Substitutions in a nanobody designed against D,D-heptose 1,7-bisphosphate phosphatase

The target is bacterial D,D-heptose 1,7-bisphosphate phosphatase: MLHELVKAVFLDKDGTLIRDEPYNVDPAKVVFEDDVFEGLRTLQGDGYRLVIISNQPGLAMGLFSQTELDALVHYFEDRFAENGIMLAGFYYCPHLPAAQDIACECRKPEPGMLLRAARELHIDLSKSWMIGDILNDVEAGNRAGCRTVLIDNGNETEWETGPYREPHYTTRYFLDATDYITAQTISSDDTTQLP

The starting nanobody, numbered sequentially along its chain, is: QVQLVESGGGLVQPGGSLRLSCAASGFTFSDADMYWVRQAPGKGPEWLSHMFAIDGSTKYTDSVKGRFTISRDNAKNTLYLQMNSLKPDDTAVYYCVASLDHKNLNLYWGQGTQVTVSS

All structures and binding effects described here are computed, and only experiments could confirm them.

The first trial changes the starting design's CDR3, N to T at position 104 and L to F at position 105. N104 hydrogen-bonds to target N136 and rests against E158, while L105 lies on target P57 and P97. The variant is far less likely to bind, by the model, and has no reliable pose. The prolines may leave little room for a ring, though either substitution could be responsible.

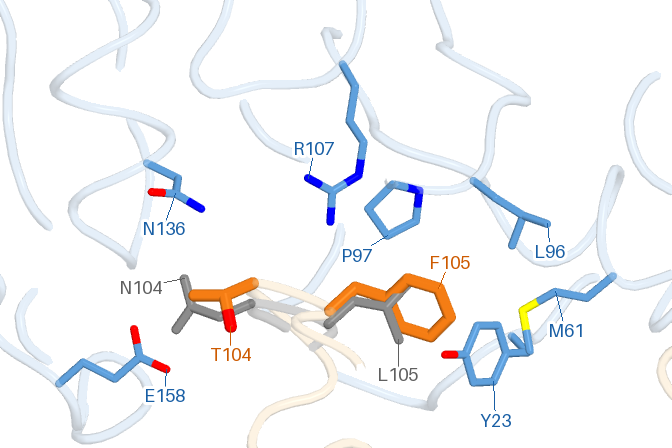
L to F at position 105 and N to T at position 104 near target P97, N136 and E158, with old side chains gray, new ones orange and target residues blue. Each close-up shows one of several predicted models, with close polar atoms joined by dashes; the text counts only contacts that most of the models share.

The second trial makes F to V at position 52, in CDR2, and L to R at position 105. F52 contacts target Y23, and L105 the two prolines. Predicted affinity decreases sharply, and the binder's placement becomes uncertain. Losing an aromatic contact and putting charge on a nonpolar patch are both plausible costs.

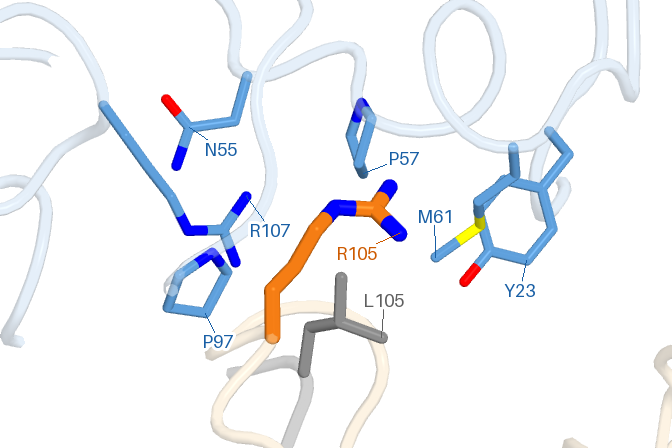
L to R at position 105, with target P57, M61 and P97.

The third trial combines A to S at position 32, D to S at 101, H to Y at 102 and K to R at 103. A32, in CDR1, has no steady partner, and D101 hydrogen-bonds to target T157 near the like-charged E158. H102 bonds to target D20 and meets P22 and Y23, while K103 forms salt bridges with target D12 and D133. The predicted effect is strongly negative. Y102 preserves the histidine's contacts and R103 adds a salt bridge to D20, but S101 only grazes the target. Binder W47, H50 and N104 also lose contacts, so a local gain may be outweighed elsewhere.

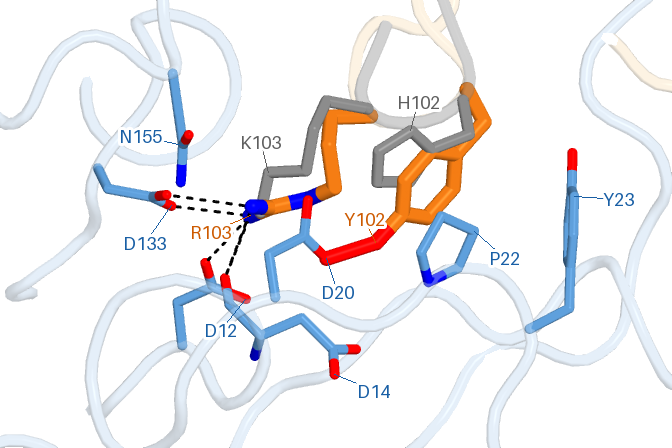
K to R at position 103 and H to Y at position 102, with target D12, D20, Y23 and D133.

The fourth trial makes L to N at position 107, a CDR3 residue resting against target Q100. The result is a much poorer predicted binder with no dependable pose. Leucine's nonpolar surface may help seat the loop.

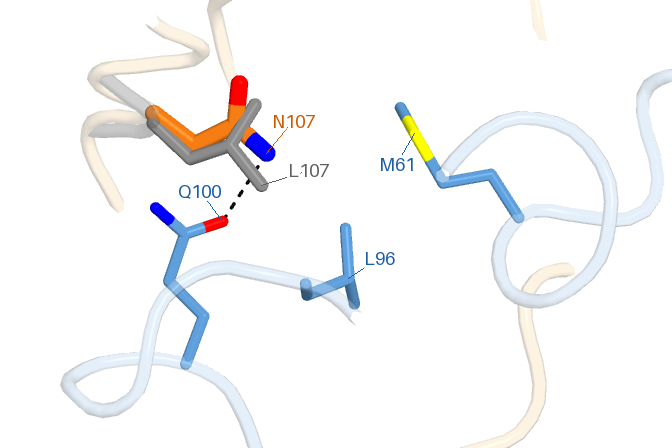
L to N at position 107, with target M61, L96 and Q100.

The fifth trial replaces the same neighbor of target Q100, with L to D at position 107. Predicted affinity again decreases greatly, and the pose is unresolved. Since neutral and charged replacements fare alike, the loss of leucine probably matters more than the charge.

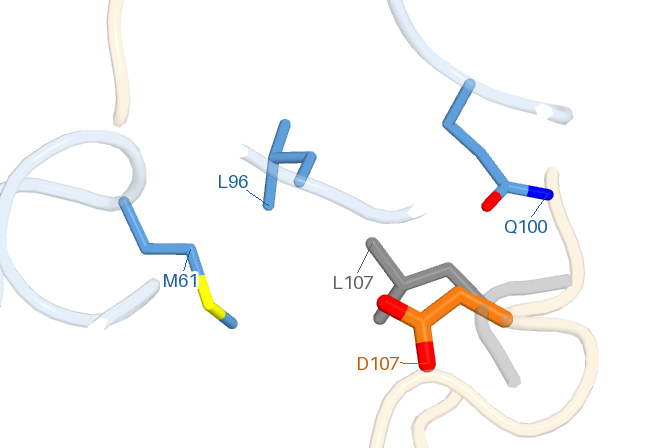
L to D at position 107, overlaid on the earlier design's pose, with target M61, L96 and Q100.

The sixth trial makes K to I at position 59, in CDR2, and L to M at position 105. K59 hydrogen-bonds to the backbone of target L63, and L105 covers P57 and P97. This variant is less likely to bind, by the model. M105 keeps both prolines and reaches target M61, while I59 leans on L63 without a hydrogen bond. That missing bond may account for the decline.

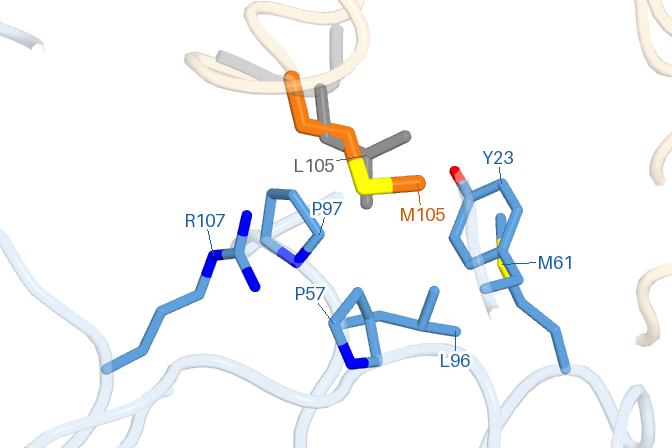
L to M at position 105, with target P57, M61 and P97.

The seventh trial makes Y to W at position 35, where CDR1 touches target M61. Predicted affinity increases, and this design becomes the baseline. W35 meets the same methionine, perhaps covering it more fully with its larger ring.

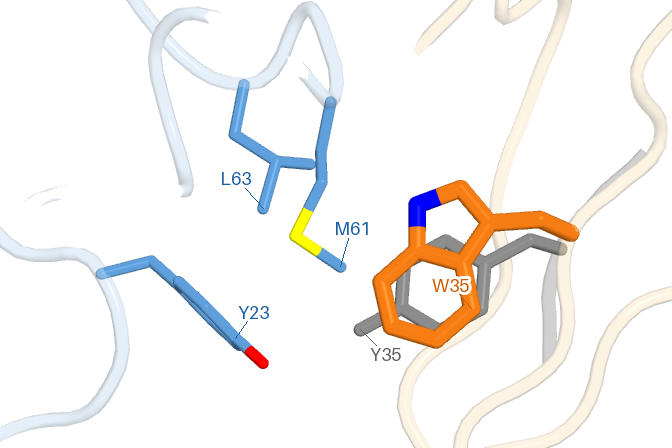
Y to W at position 35, with target Y23, M61 and L63.

The eighth trial brings together D to Q at position 33, F to S at 52, S to R at 99 and L to E at 105. D33 and S99 only brush target Y23, whereas F52 lies against Y23 and L63, and L105 against P57, M61 and P97. The predicted effect is severely negative, leaving no trustworthy pose. Making two hydrophobic contact residues polar is a likely cause.

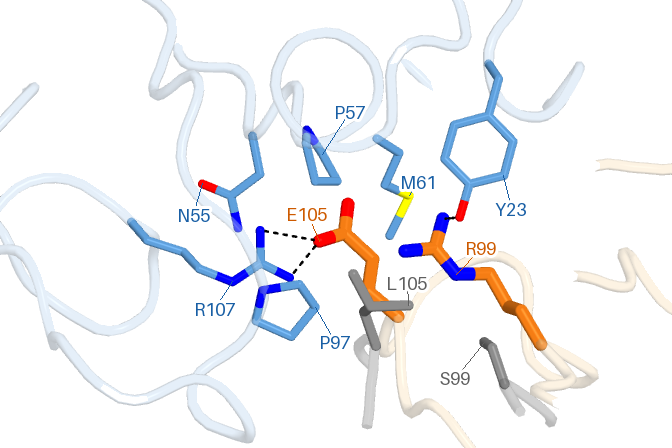
L to E at position 105 and S to R at position 99, with target Y23, P57, M61 and P97.

The ninth trial makes W to F at position 35, D to F at 101, N to D at 106 and L to Q at 107. W35 contacts target M61, D101 and N106 hydrogen-bond to target T157 and E158 respectively, and L107 now touches the target only lightly. The variant is a far poorer predicted binder, with an uncertain pose. D106 may repel E158, and Q107 repeats the polar replacement of leucine, but neither is isolated.

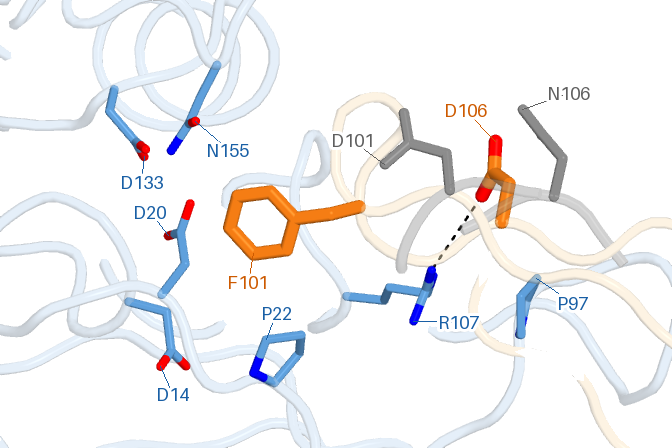
D to F at position 101 and N to D at position 106, with target D20, R107 and D133.

The tenth trial makes D to N at position 101 and N to H at position 106. D101 bonds to target T157 but sits near the acidic E158, to which N106 bonds. The predicted effect is positive, and both substitutions enter the baseline. H106 retains the bond to E158, while N101 makes only faint contact. Relief of charge repulsion may outweigh the lost bond to T157, although histidine could also contribute.

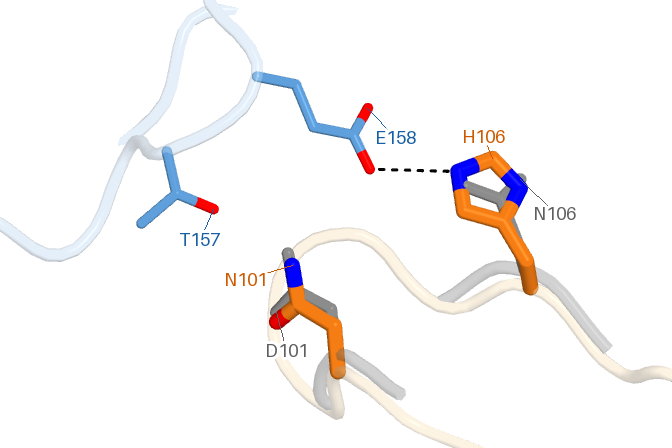
D to N at position 101 and N to H at position 106, with target T157 and E158.

The eleventh trial makes D to E at position 33, K to G at 59, L to V at 105 and L to R at 107. D33 skims target Y23, K59 bonds to the L63 backbone, L105 covers the proline patch, and L107 meets target P97 and bonds through its backbone to Q100. Predicted affinity decreases steeply, and no clear pose emerges. Removing the lysine's bond and both leucines may leave this side poorly anchored.

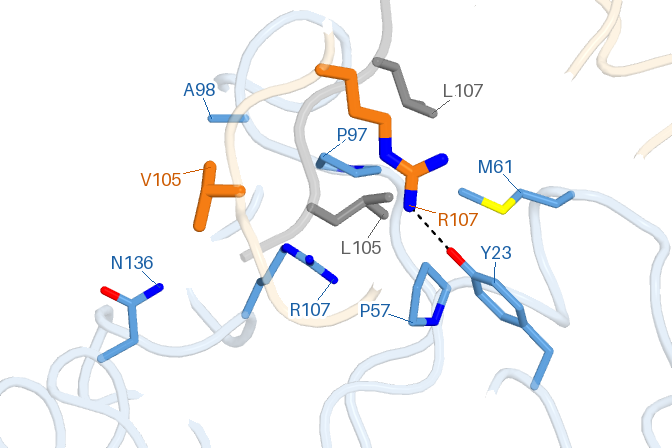
L to V at position 105 and L to R at position 107, with target P57, M61 and P97.

The twelfth trial makes W to N at position 35, H to Y at 102, K to R at 103 and N to Y at 104. W35 lies on target M61 and L63, and H102 on D20, P22 and Y23. K103 bonds to target D133 and the D14 backbone, and N104 to target E156. The result is a better predicted binder, and all four substitutions pass into the baseline. N35 nearly loses touch with M61, and Y102 keeps the earlier contacts. R103 spans target D12, D20 and D133, as suits its broad, positively charged tip. Y104 lies against target I134, N136, E156 and E158, hydrogen-bonding to E156, R165 and the L135 backbone, and through its own backbone to target R107. Because Y102 and R103 also appear in the third trial, the gain may depend on Y104, N35 or the altered baseline.

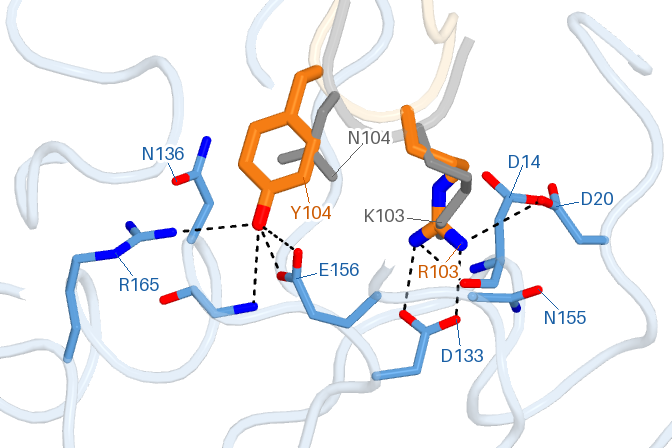
K to R at position 103 and N to Y at position 104, with target D20, D133, E156 and R165.

The thirteenth trial makes N to Y at position 35, which is scarcely in contact with target M61. The variant is much less likely to bind, by the model. Y35 regains M61, but N101 loses its bond to target E158, and Y104 loses N136 and R165 while gaining a bond to the T157 backbone. Although a larger ring was favored earlier, bulk here may displace the remodelled CDR3.

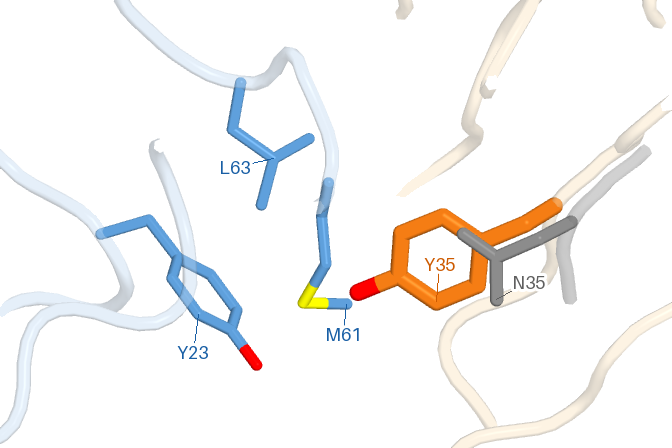
N to Y at position 35, with target Y23, M61 and L63.

The fourteenth trial makes D to H at position 33, Y to F at 102, Y to R at 104 and L to I at 105. D33 is marginal to target Y23, Y102 bonds to target D20, Y104 holds its network around E156 and R165, and L105 covers the proline patch. The predicted effect is heavily negative, with no credible pose. F102 lacks a hydroxyl and R104 could repel target R165, either of which might contribute.

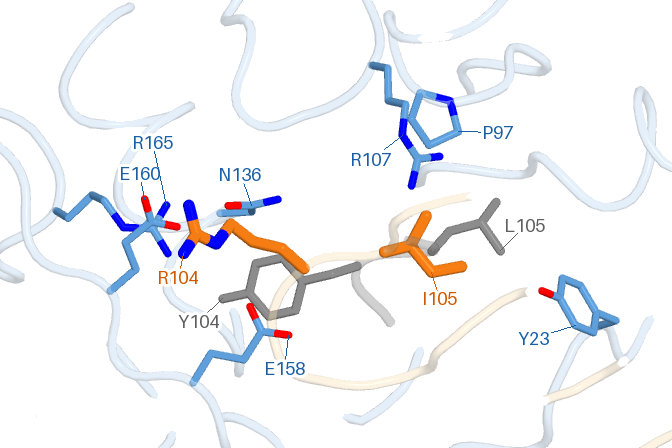
Y to R at position 104 and L to I at position 105, overlaid on the earlier design's pose, with target P97, N136 and R165.

The fifteenth trial makes K to R at position 59, Y to D at 104, L to Y at 105 and L to I at 107. K59 engages target L63, Y104 the surface around E156 and E158, L105 the prolines and M61, and L107 target L96 and Q100. Predicted affinity decreases markedly, and the pose is in doubt. An acid among glutamates and a ring at 105 are possible causes.

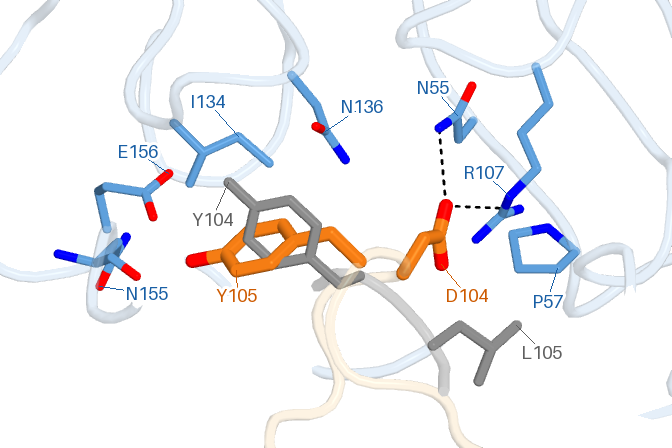
Y to D at position 104 and L to Y at position 105, with target P57, N136 and E156.

The sixteenth trial makes R to L at position 103, the residue bridging target D12, D20 and D133. The variant is a poorer predicted binder. L103 contacts target I134 and N155 but cannot form salt bridges, and Y102 loses its bond to D20. This acidic pocket appears to favor positive charge.

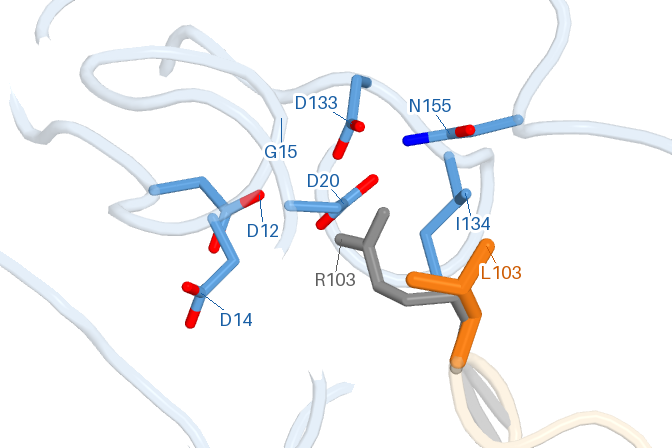
R to L at position 103, with target D12, D20, D133, I134 and N155.

The seventeenth trial makes H to M at position 50, in CDR2, and N to K at position 101. H50 rests on target L63, and N101 bonds to target E158. The design is far less likely to bind, by the model, and has no settled pose. Lysine might be expected to suit E158, and the contacts do not explain the result.

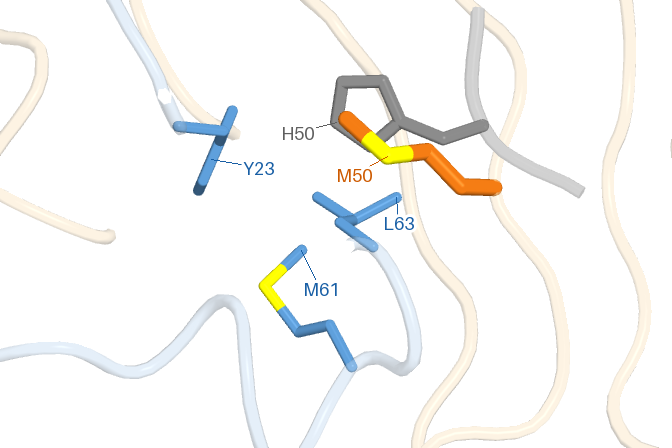
H to M at position 50, with target Y23, M61 and L63.

The best design is therefore that of the twelfth trial, a far better predicted binder than the start, with a confidently modelled interface. It has gained N35, N101, Y102, R103, Y104 and H106, and its sequence is: QVQLVESGGGLVQPGGSLRLSCAASGFTFSDADMNWVRQAPGKGPEWLSHMFAIDGSTKYTDSVKGRFTISRDNAKNTLYLQMNSLKPDDTAVYYCVASLNYRYLHLYWGQGTQVTVSS

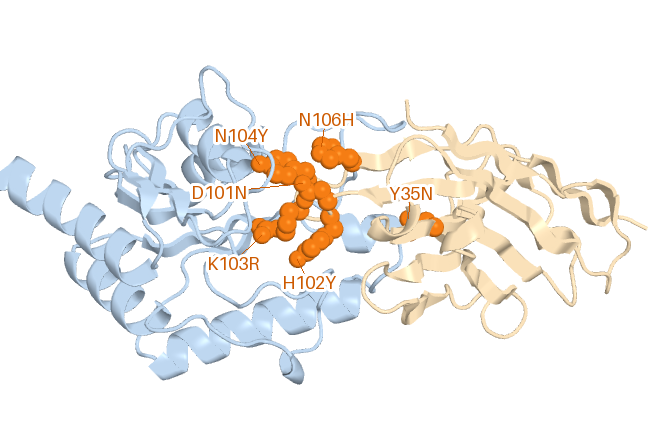
The final complex, with the target pale blue, the binder pale orange and side chains that differ from the start as orange spheres.

The predictions favor an interface carried mainly by CDR3. They prefer arginine at binder position 103 among the target's aspartates, flanked by tyrosines that both pack and hydrogen-bond, with Y102 at target D20, P22 and Y23, and Y104 near target E156 and R165. Neutral hydrogen-bonding residues at 101 and 106 suit target E158. Leucines at 105 and 107 suit the surface formed by target P57, M61, L96, P97 and Q100, supported by binder W47, H50, F52 and K59 around target M61, L96, Y23 and L63. The predictions disfavor polar residues at 107, loss of charge at 103 and, with this CDR3, tyrosine at 35. Acids near target E158 and replacements of binder L105 also look unfavorable, though that evidence comes only from combined substitutions.